The surface covered by this nanobody lay on eukaryotic translation initiation factor 2 subunit 2 from a nematode. It consisted of an extended loop, rich in hydrophobic and basic side chains, and a neighbouring helix bearing both charged and nonpolar groups. All structures and effects on binding described here were computed, so they are plausible estimates and not measurements.

Target sequence: MREKNPDMATGEKKKFIMRPPQVLRVGTKKTAFANFAEICKSLKRTPKHLLAFLLAELGTSGSIDGNDQLIIKGRFQQKHIESVLRKYIKEYVTCHTCKSADTVLQKDTRLFFLQCETCGSRCSVATIKSGFQAVTTRRAQARAAAP

Starting nanobody: QVQLVESGGGLVQAGGSLRLSCAVSGRTSSNLAVGWFRQAPGKEREFVATILWSNGNTLYADSVKGRFTISRDTAKNMVFLQMNSLKIEDTALYYCAVGDSGDDIFVGFPSEYDYWGQGTQVTVSS

Predicted starting complex, target first:
Amino acid sequence: MREKNPDMATGEKKKFIMRPPQVLRVGTKKTAFANFAEICKSLKRTPKHLLAFLLAELGTSGSIDGNDQLIIKGRFQQKHIESVLRKYIKEYVTCHTCKSADTVLQKDTRLFFLQCETCGSRCSVATIKSGFQAVTTRRAQARAAAP
Amino acid sequence: QVQLVESGGGLVQAGGSLRLSCAVSGRTSSNLAVGWFRQAPGKEREFVATILWSNGNTLYADSVKGRFTISRDTAKNMVFLQMNSLKIEDTALYYCAVGDSGDDIFVGFPSEYDYWGQGTQVTVSS
Repeated sequence: MREKNPDMATGEKKKFIMRPPQVLRVGTKKTAFANFAEICKSLKRTPKHLLAFLLAELGTSGSIDGNDQLIIKGRFQQKHIESVLRKYIKEYVTCHTCKSADTVLQKDTRLFFLQCETCGSRCSVATIKSGFQAVTTRRAQARAAAP
Repeated sequence: QVQLVESGGGLVQAGGSLRLSCAVSGRTSSNLAVGWFRQAPGKEREFVATILWSNGNTLYADSVKGRFTISRDTAKNMVFLQMNSLKIEDTALYYCAVGDSGDDIFVGFPSEYDYWGQGTQVTVSS
């Protein structure tokens, strides 16, 4: 008997509440999303999917380091990361019909669908723009050289 | 305008207990969310616990889970944080904060809390 979860005391469908992102400066030009892996688990989403959205929305590049922290090029405050996460949750996590967070993201052919386990609703979701990955072309490199 | 007054802080020995109170006055709604946050000197503000007014749902930081309990008294517009088995690392200025949980994209992030108290100091000695 090592774990007692006070959240089990409620009997109704709950509003989705999660821990905030832990955001740290890395030198002068980078940002660490230190609990990135934990946030992905809380959202029940793959790191790949959330990473793609974050980088596209922030307009930058980044990678996951050996400690499962997301290292992002650029300086971003915690509130910026919170704002981007809220957009992600609204589109890819909460049911568009009943607003339950008890959902799964499923790929069906070339489209992604949000399947709600509470109300049974299934709806398509926006394709994540992968333009940031394509933005590493010569044209994008010239634009990125500006401040 | 919402006003928040924290109380109940003080000096306590490690292993002891303390109960913090947050009195919420002014405009209230059924969609109130109340969070406790803390900040030690030289460190960033840290999430401790949140309770939703409408349904009583709670969330705790892993560092306090099983030791701290957040609760509410809807009749008195009060929120409490019962802190048991206190450790030296629990020493911090503890803030109560209030936000509107009625937004369909509210997830309890610090940027979603509109009103903050001035804090109550908790000091845990060996």

Residues were numbered sequentially along each chain, without an antibody numbering scheme. At the start, the binder's CDR3 reached both parts of the site. Its Phe109 lay between target loop residues Met18 to Pro21 and target helix residues Glu82, Leu85 and Arg86, while its Asp103 and Glu112 formed salt bridges with that arginine. CDR2 and the framework met the loop. Each mutant was made from, and compared with, the best design so far, called the parent.

Thr50Met/Ile105Asp/Phe109Glu ranked far worse and was discarded. In the parent, Thr50 of CDR2 only grazed target Ile17, but in CDR3 Ile105 rested against target Arg86 and Lys90, and Phe109 bridged loop and helix. The mutant could not be placed reliably on the target. Exchanging two hydrophobic side chains for carboxylates, which are costly to bury, probably undermined the interface.

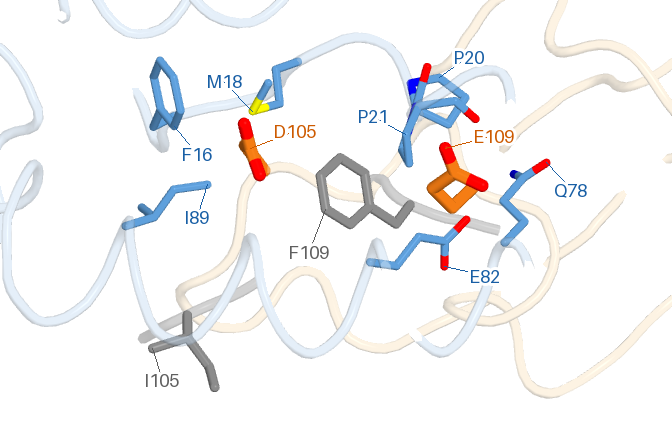
Phe109Glu and Ile105Asp laid onto the parent's pose near target Met18, Pro20 and Glu82, with old side chains gray, new ones orange and target residues blue. These views use one predicted model apiece and draw its polar contacts as dashes; the text follows the consensus of the predictions, so the two can differ.

Pro110Ile/Ser111Thr, in CDR3, increased predicted affinity and became the parent. Pro110 had lain against target Pro20, whereas Ile110 met target Glu82 and hydrogen-bonded to it through the backbone, plausibly using the amide hydrogen that proline lacks. Thr111 kept serine's bonds to target Glu82, added one to target Arg86 and leaned on target Lys79. The pose shifted: backbone pairing with target Met18 passed from binder Val107 to Ile105, and binder Asp103 lost its salt bridge while Asp104 gained one with target Lys15.

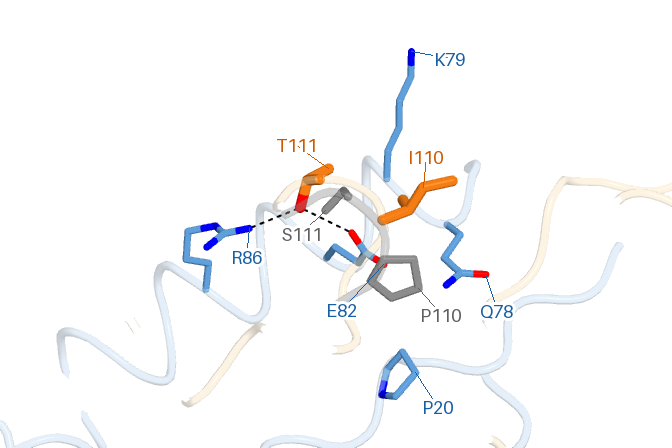
Pro110Ile and Ser111Thr with target Pro20, Lys79, Glu82 and Arg86.

Asn57Ile/Asp104Pro gave a predicted gain and was carried forward. In CDR2, position 57 traded a faint contact with target Lys15 for one with target Ile17. In CDR3, Pro104 gave up the salt bridge and only brushed those same two residues. The contacts did not explain the gain, although proline may have stiffened the loop in a useful shape.

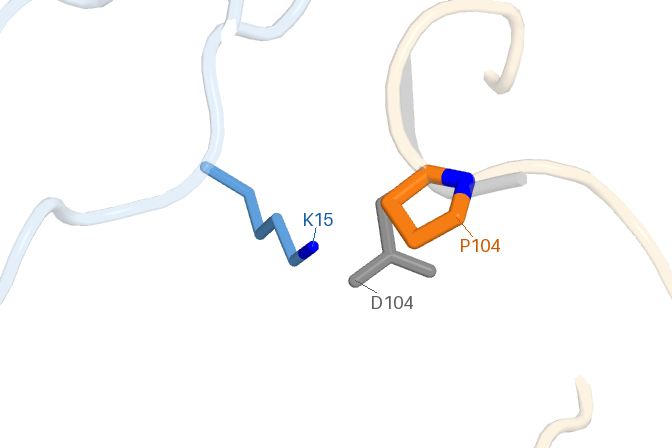
Asp104Pro beside target Lys15.

The CDR3 mutant Phe106Tyr/Phe109Val/Ile110Thr was inferior by the score and was dropped. Val109 retained only target Pro20 from the broad phenylalanine footprint, and Thr110 had no lasting contact. The binder adopted a different pose, in which position 106, formerly against target Arg86 and Ile89, covered target Met18, Pro20, Pro21, Glu82 and Arg86. The tyrosine seemed to be filling the vacated site, suggesting that this patch favored an aromatic ring.

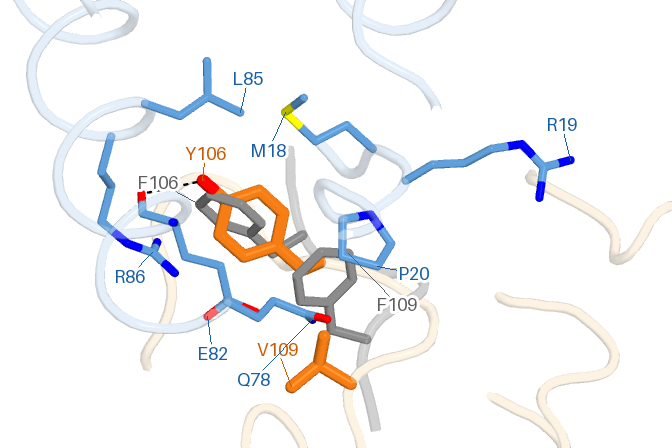
Phe106Tyr and Phe109Val near target Met18, Pro20, Glu82 and Arg86, with the parent laid onto the new pose.

Pro104Thr/Ile105Tyr/Thr111Val brought a large predicted loss. In a shifted pose, Thr104 skimmed target Phe16, and Tyr105 lay against target Met18, Leu43 and Ile89 without the earlier backbone pairing. Val111, shaped like threonine but lacking its hydroxyl, lost the side-chain hydrogen bonds to target Glu82 and Arg86. Either set of missing bonds could have been responsible.

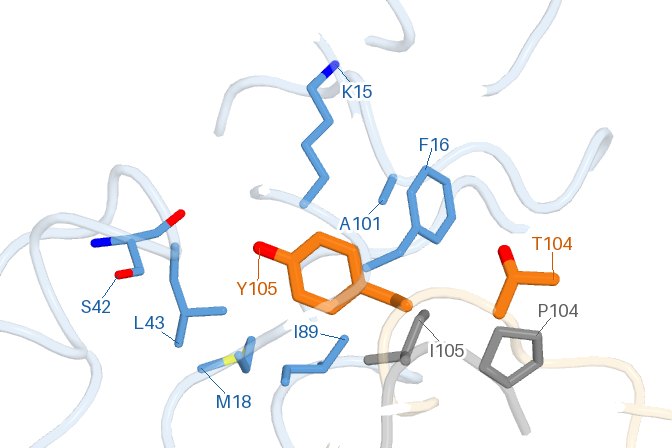
Ile105Tyr and Pro104Thr with target Phe16, Met18, Leu43 and Ile89.

Asn55Asp/Ser101Ala/Gly102Arg ranked better and replaced the parent. Asn55 in CDR2 had had no stable partner, but Asp55 formed a salt bridge with target Lys15, and binder Ile57 and Pro104 settled against that lysine too. CDR3 positions 101 and 102 made no persistent contact before or after. The new charge pair was the likeliest explanation, though it was not tested alone.

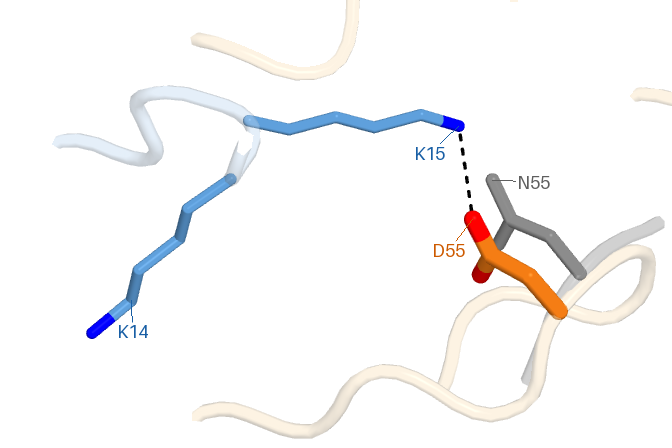
Asn55Asp near target Lys14 and Lys15.

With Leu52Pro/Ser54Glu in CDR2, predicted affinity decreased, and the parent was kept. Both positions lost their light contact with target Lys15, and position 52 also left target Ile17. The lysine slipped away from binder Asp55 and Pro104, despite new CDR3 contacts elsewhere. Proline may have distorted the loop that presented Asp55, and the added glutamate supplied no replacement bridge.

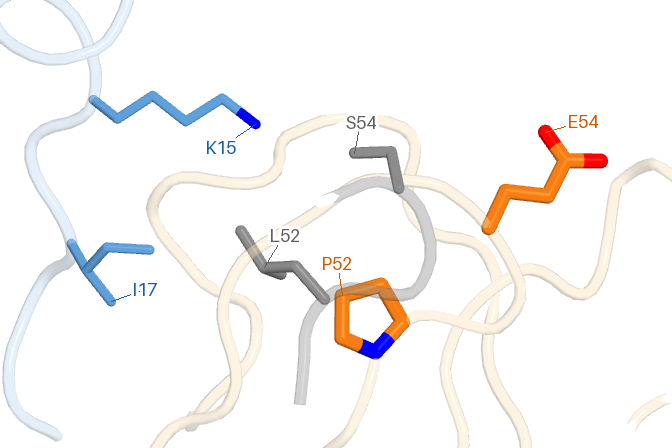
Leu52Pro and Ser54Glu with target Lys15 and Ile17.

Leu52Glu/Gly108Tyr was far inferior by the score. Glu52 lost leucine's marginal contacts, while in CDR3 Tyr108 pressed on target Met18, Arg19 and Pro20, a stretch that glycine had hardly reached. The pose moved, separating framework Phe47 from target Pro20, and binder Asp55 and Ile57 from target Lys15. A bulky ring in place of glycine may have pushed the surfaces out of register.

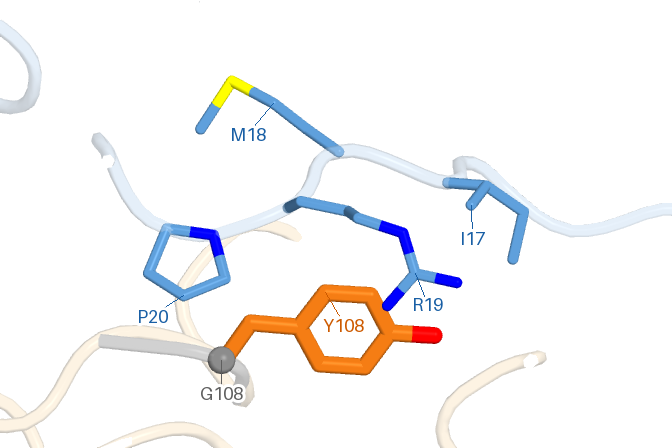
Gly108Tyr beside target Ile17, Met18, Arg19 and Pro20.

Asp55Ser/Phe109Leu/Ile110Pro sharply decreased predicted affinity. No dependable pose emerged, so only the parent's contacts offered clues. Serine removed the charge that had paired with target Lys15, leucine removed the ring between target loop and helix, and proline could not donate a backbone hydrogen bond to target Glu82. Any of these might have contributed.

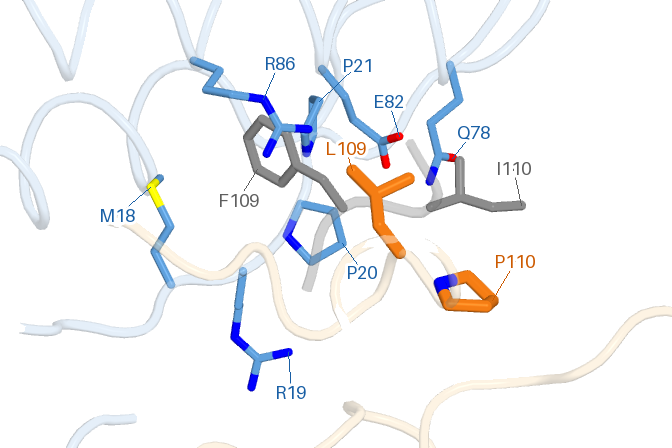
Phe109Leu and Ile110Pro with target Met18, Pro20, Pro21 and Glu82.

Ile105Thr/Phe109Val/Thr111Ile ranked far worse. Its placement on the target was also uncertain. The substitutions put a polar group where isoleucine had met target Phe16, shrank the central aromatic side chain, and removed the hydroxyl that had bonded to target Glu82 and Arg86. CDR3 was probably weakened at several points at once.

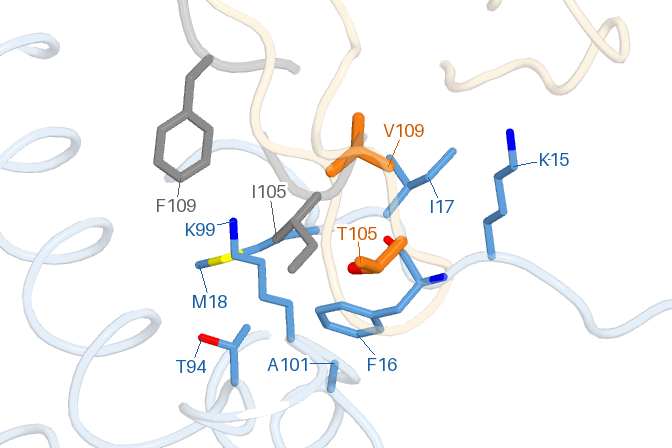
Phe109Val and Ile105Thr laid onto the parent's pose, with target Phe16, Ile17 and Met18.

Phe109Tyr/Thr111Arg produced a large predicted loss. Tyr109 kept most of phenylalanine's contacts but lost target Leu85, perhaps because a hydroxyl suited that nonpolar spot poorly. Arg111 merely grazed target Glu82 and Ser83, with none of threonine's hydrogen bonds, and binder Pro104 left target Lys15. A long cation was probably a poor fit near target Lys79 and Arg86.

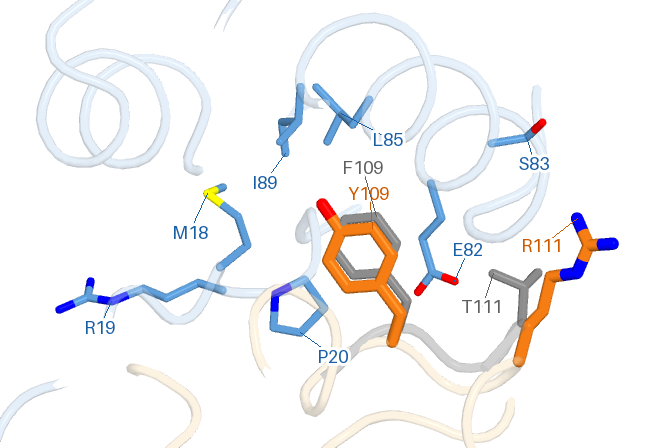
Phe109Tyr and Thr111Arg with target Met18, Glu82, Ser83 and Leu85.

For Ile105Phe/Glu112Asp, predicted affinity decreased steeply. Yet Phe105 kept both the contact with target Phe16 and the backbone pairing with target Met18, and also reached target Ala101, while Asp112 still formed a salt bridge with target Arg86. The contacts did not account for the loss; strain from the larger ring or the shorter acid was one possibility.

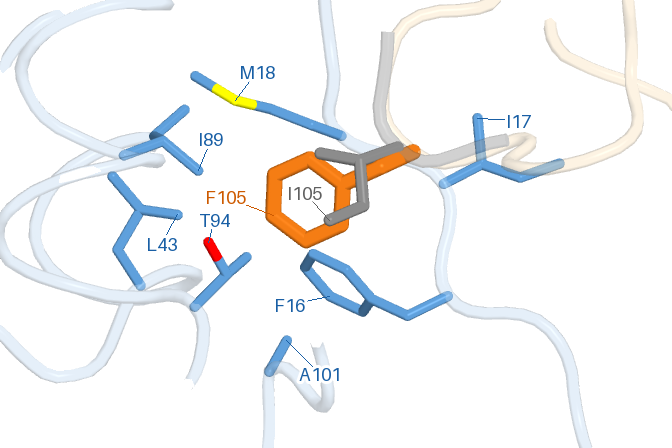
Ile105Phe among target Phe16, Met18, Ile89 and Ala101.

Phe106Tyr/Glu112Gln/Asp114Glu, all in CDR3, was superior by the score and became the parent. Tyr106 lay on target Arg86 and Ile89 as phenylalanine had, Gln112 replaced the salt bridge to that arginine with a neutral hydrogen bond, and position 114 still had no regular partner. Binder Phe109 also gained contact with the arginine, so better packing around it may have helped. Tyr106 was evidently tolerated here, hinting that its earlier loss involved the accompanying substitutions at 109 and 110.

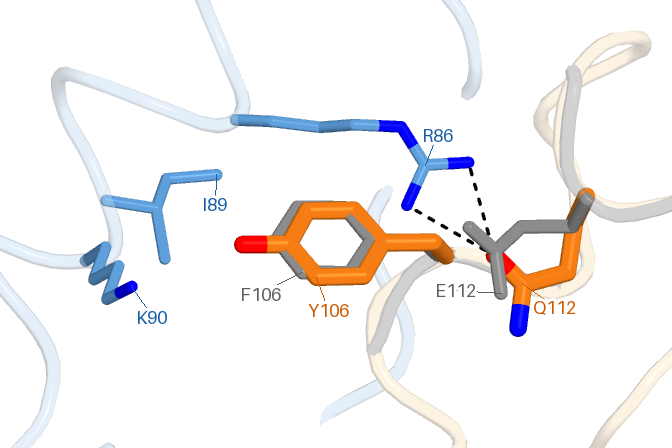
Phe106Tyr and Glu112Gln with target Arg86, Ile89 and Lys90.

Ala101Gly/Tyr106Phe/Gln112Glu ranked worse and was not kept. Binder position 101 remained without a firm contact, Phe106 covered the same residues as tyrosine, and Glu112 restored the salt bridge to target Arg86. Framework Asp62 even moved away from the like-charged target Glu38, so the contacts gave no clear cause. This partial reversal supported Tyr106, Gln112 or both, although added flexibility from glycine could also have mattered.

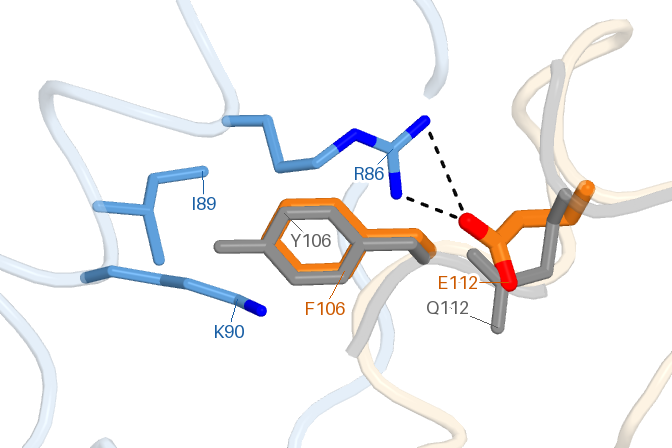
Tyr106Phe and Gln112Glu with target Arg86, Ile89 and Lys90.

Tyr106Arg/Thr111Val led to a large predicted loss. Arg106 still lay along target Arg86 and Ile89 but set one positive charge beside another, and binder Phe109 lost contact with the target arginine. Val111 again kept the backbone bond to target Glu82 while losing the hydroxyl's bonds. Repulsion and missing hydrogen bonds were both plausible causes.

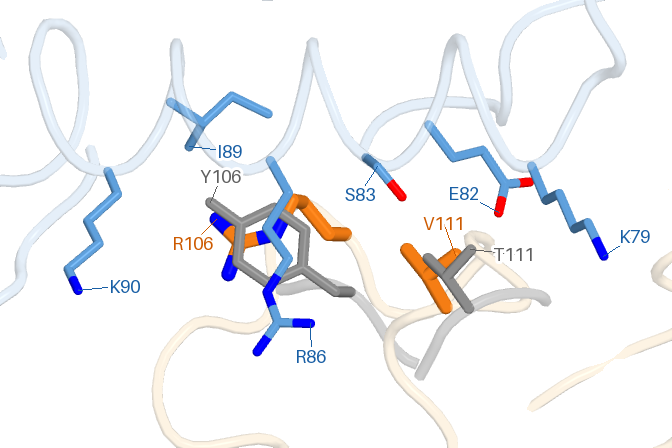
Thr111Val and Tyr106Arg with target Lys79, Glu82, Arg86 and Ile89.

Pro104Gly/Val107Phe/Ile110Phe was far inferior to the parent by the score. Gly104 only skimmed target Lys15 and Phe16, and position 107 moved from target Ile17 to target Met18 and Arg86. Phe110 preserved the backbone bond to target Glu82, but the pose shifted, breaking binder Asp55's salt bridge and binder Ile105's backbone pairing. Extra bulk and a looser backbone may have pulled CDR3 out of line with the target loop.

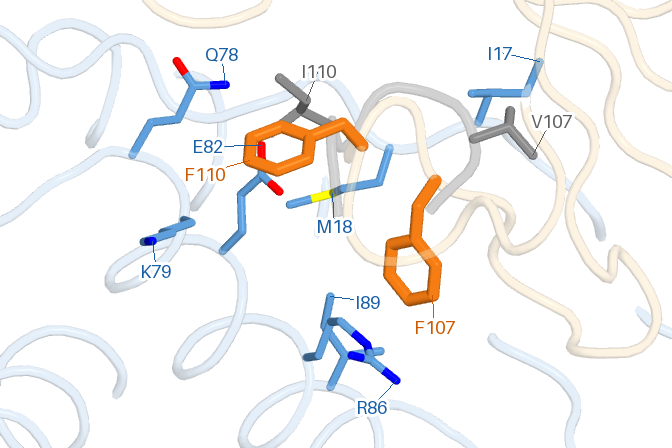
Ile110Phe and Val107Phe with target Ile17, Met18, Glu82 and Arg86.

The best design overall was the Phe106Tyr/Glu112Gln/Asp114Glu mutant, which also inherited Pro110Ile/Ser111Thr, Asn57Ile/Asp104Pro and Asn55Asp/Ser101Ala/Gly102Arg. It ranked far better than the starting nanobody, and its interface was predicted with confidence.

Final nanobody: QVQLVESGGGLVQAGGSLRLSCAVSGRTSSNLAVGWFRQAPGKEREFVATILWSDGITLYADSVKGRFTISRDTAKNMVFLQMNSLKIEDTALYYCAVGDARDPIYVGFITQYEYWGQGTQVTVSS

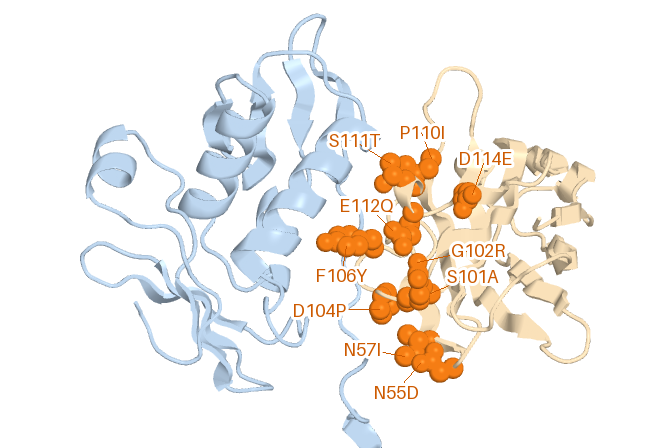
The whole final complex, with the target pale blue, the binder pale orange and side chains that differ from the start as orange spheres.

The predictions favored a CDR3 that joined the target's loop to its helix, although substitutions always came in groups and individual roles remained inferences. At the centre they favored Phe109, against target Met18, Pro20, Pro21 and Leu85; every mutant that replaced it ranked worse. Along the helix, they favored a backbone amide at binder position 110 for target Glu82, a small hydroxyl side chain at 111 for target Glu82 and Arg86, and an aromatic Tyr106 with a neutral Gln112 around that arginine.

Along the target loop, they favored binder Ile105 lying on target Phe16 and pairing with the backbone of target Met18, and an acidic Asp55, supported by Ile57 and Pro104, at target Lys15. The binder's aliphatic Leu59 and Val107 covered target Ile17, while framework Phe47 and Asp62 met target Pro20 and Arg19. The features to avoid, all seen in predicted losses, were replacements of binder Leu52, Ile105 or Phe109, bulky rings at 107 or 108, arginine at 106, and loss of the hydroxyl at 111.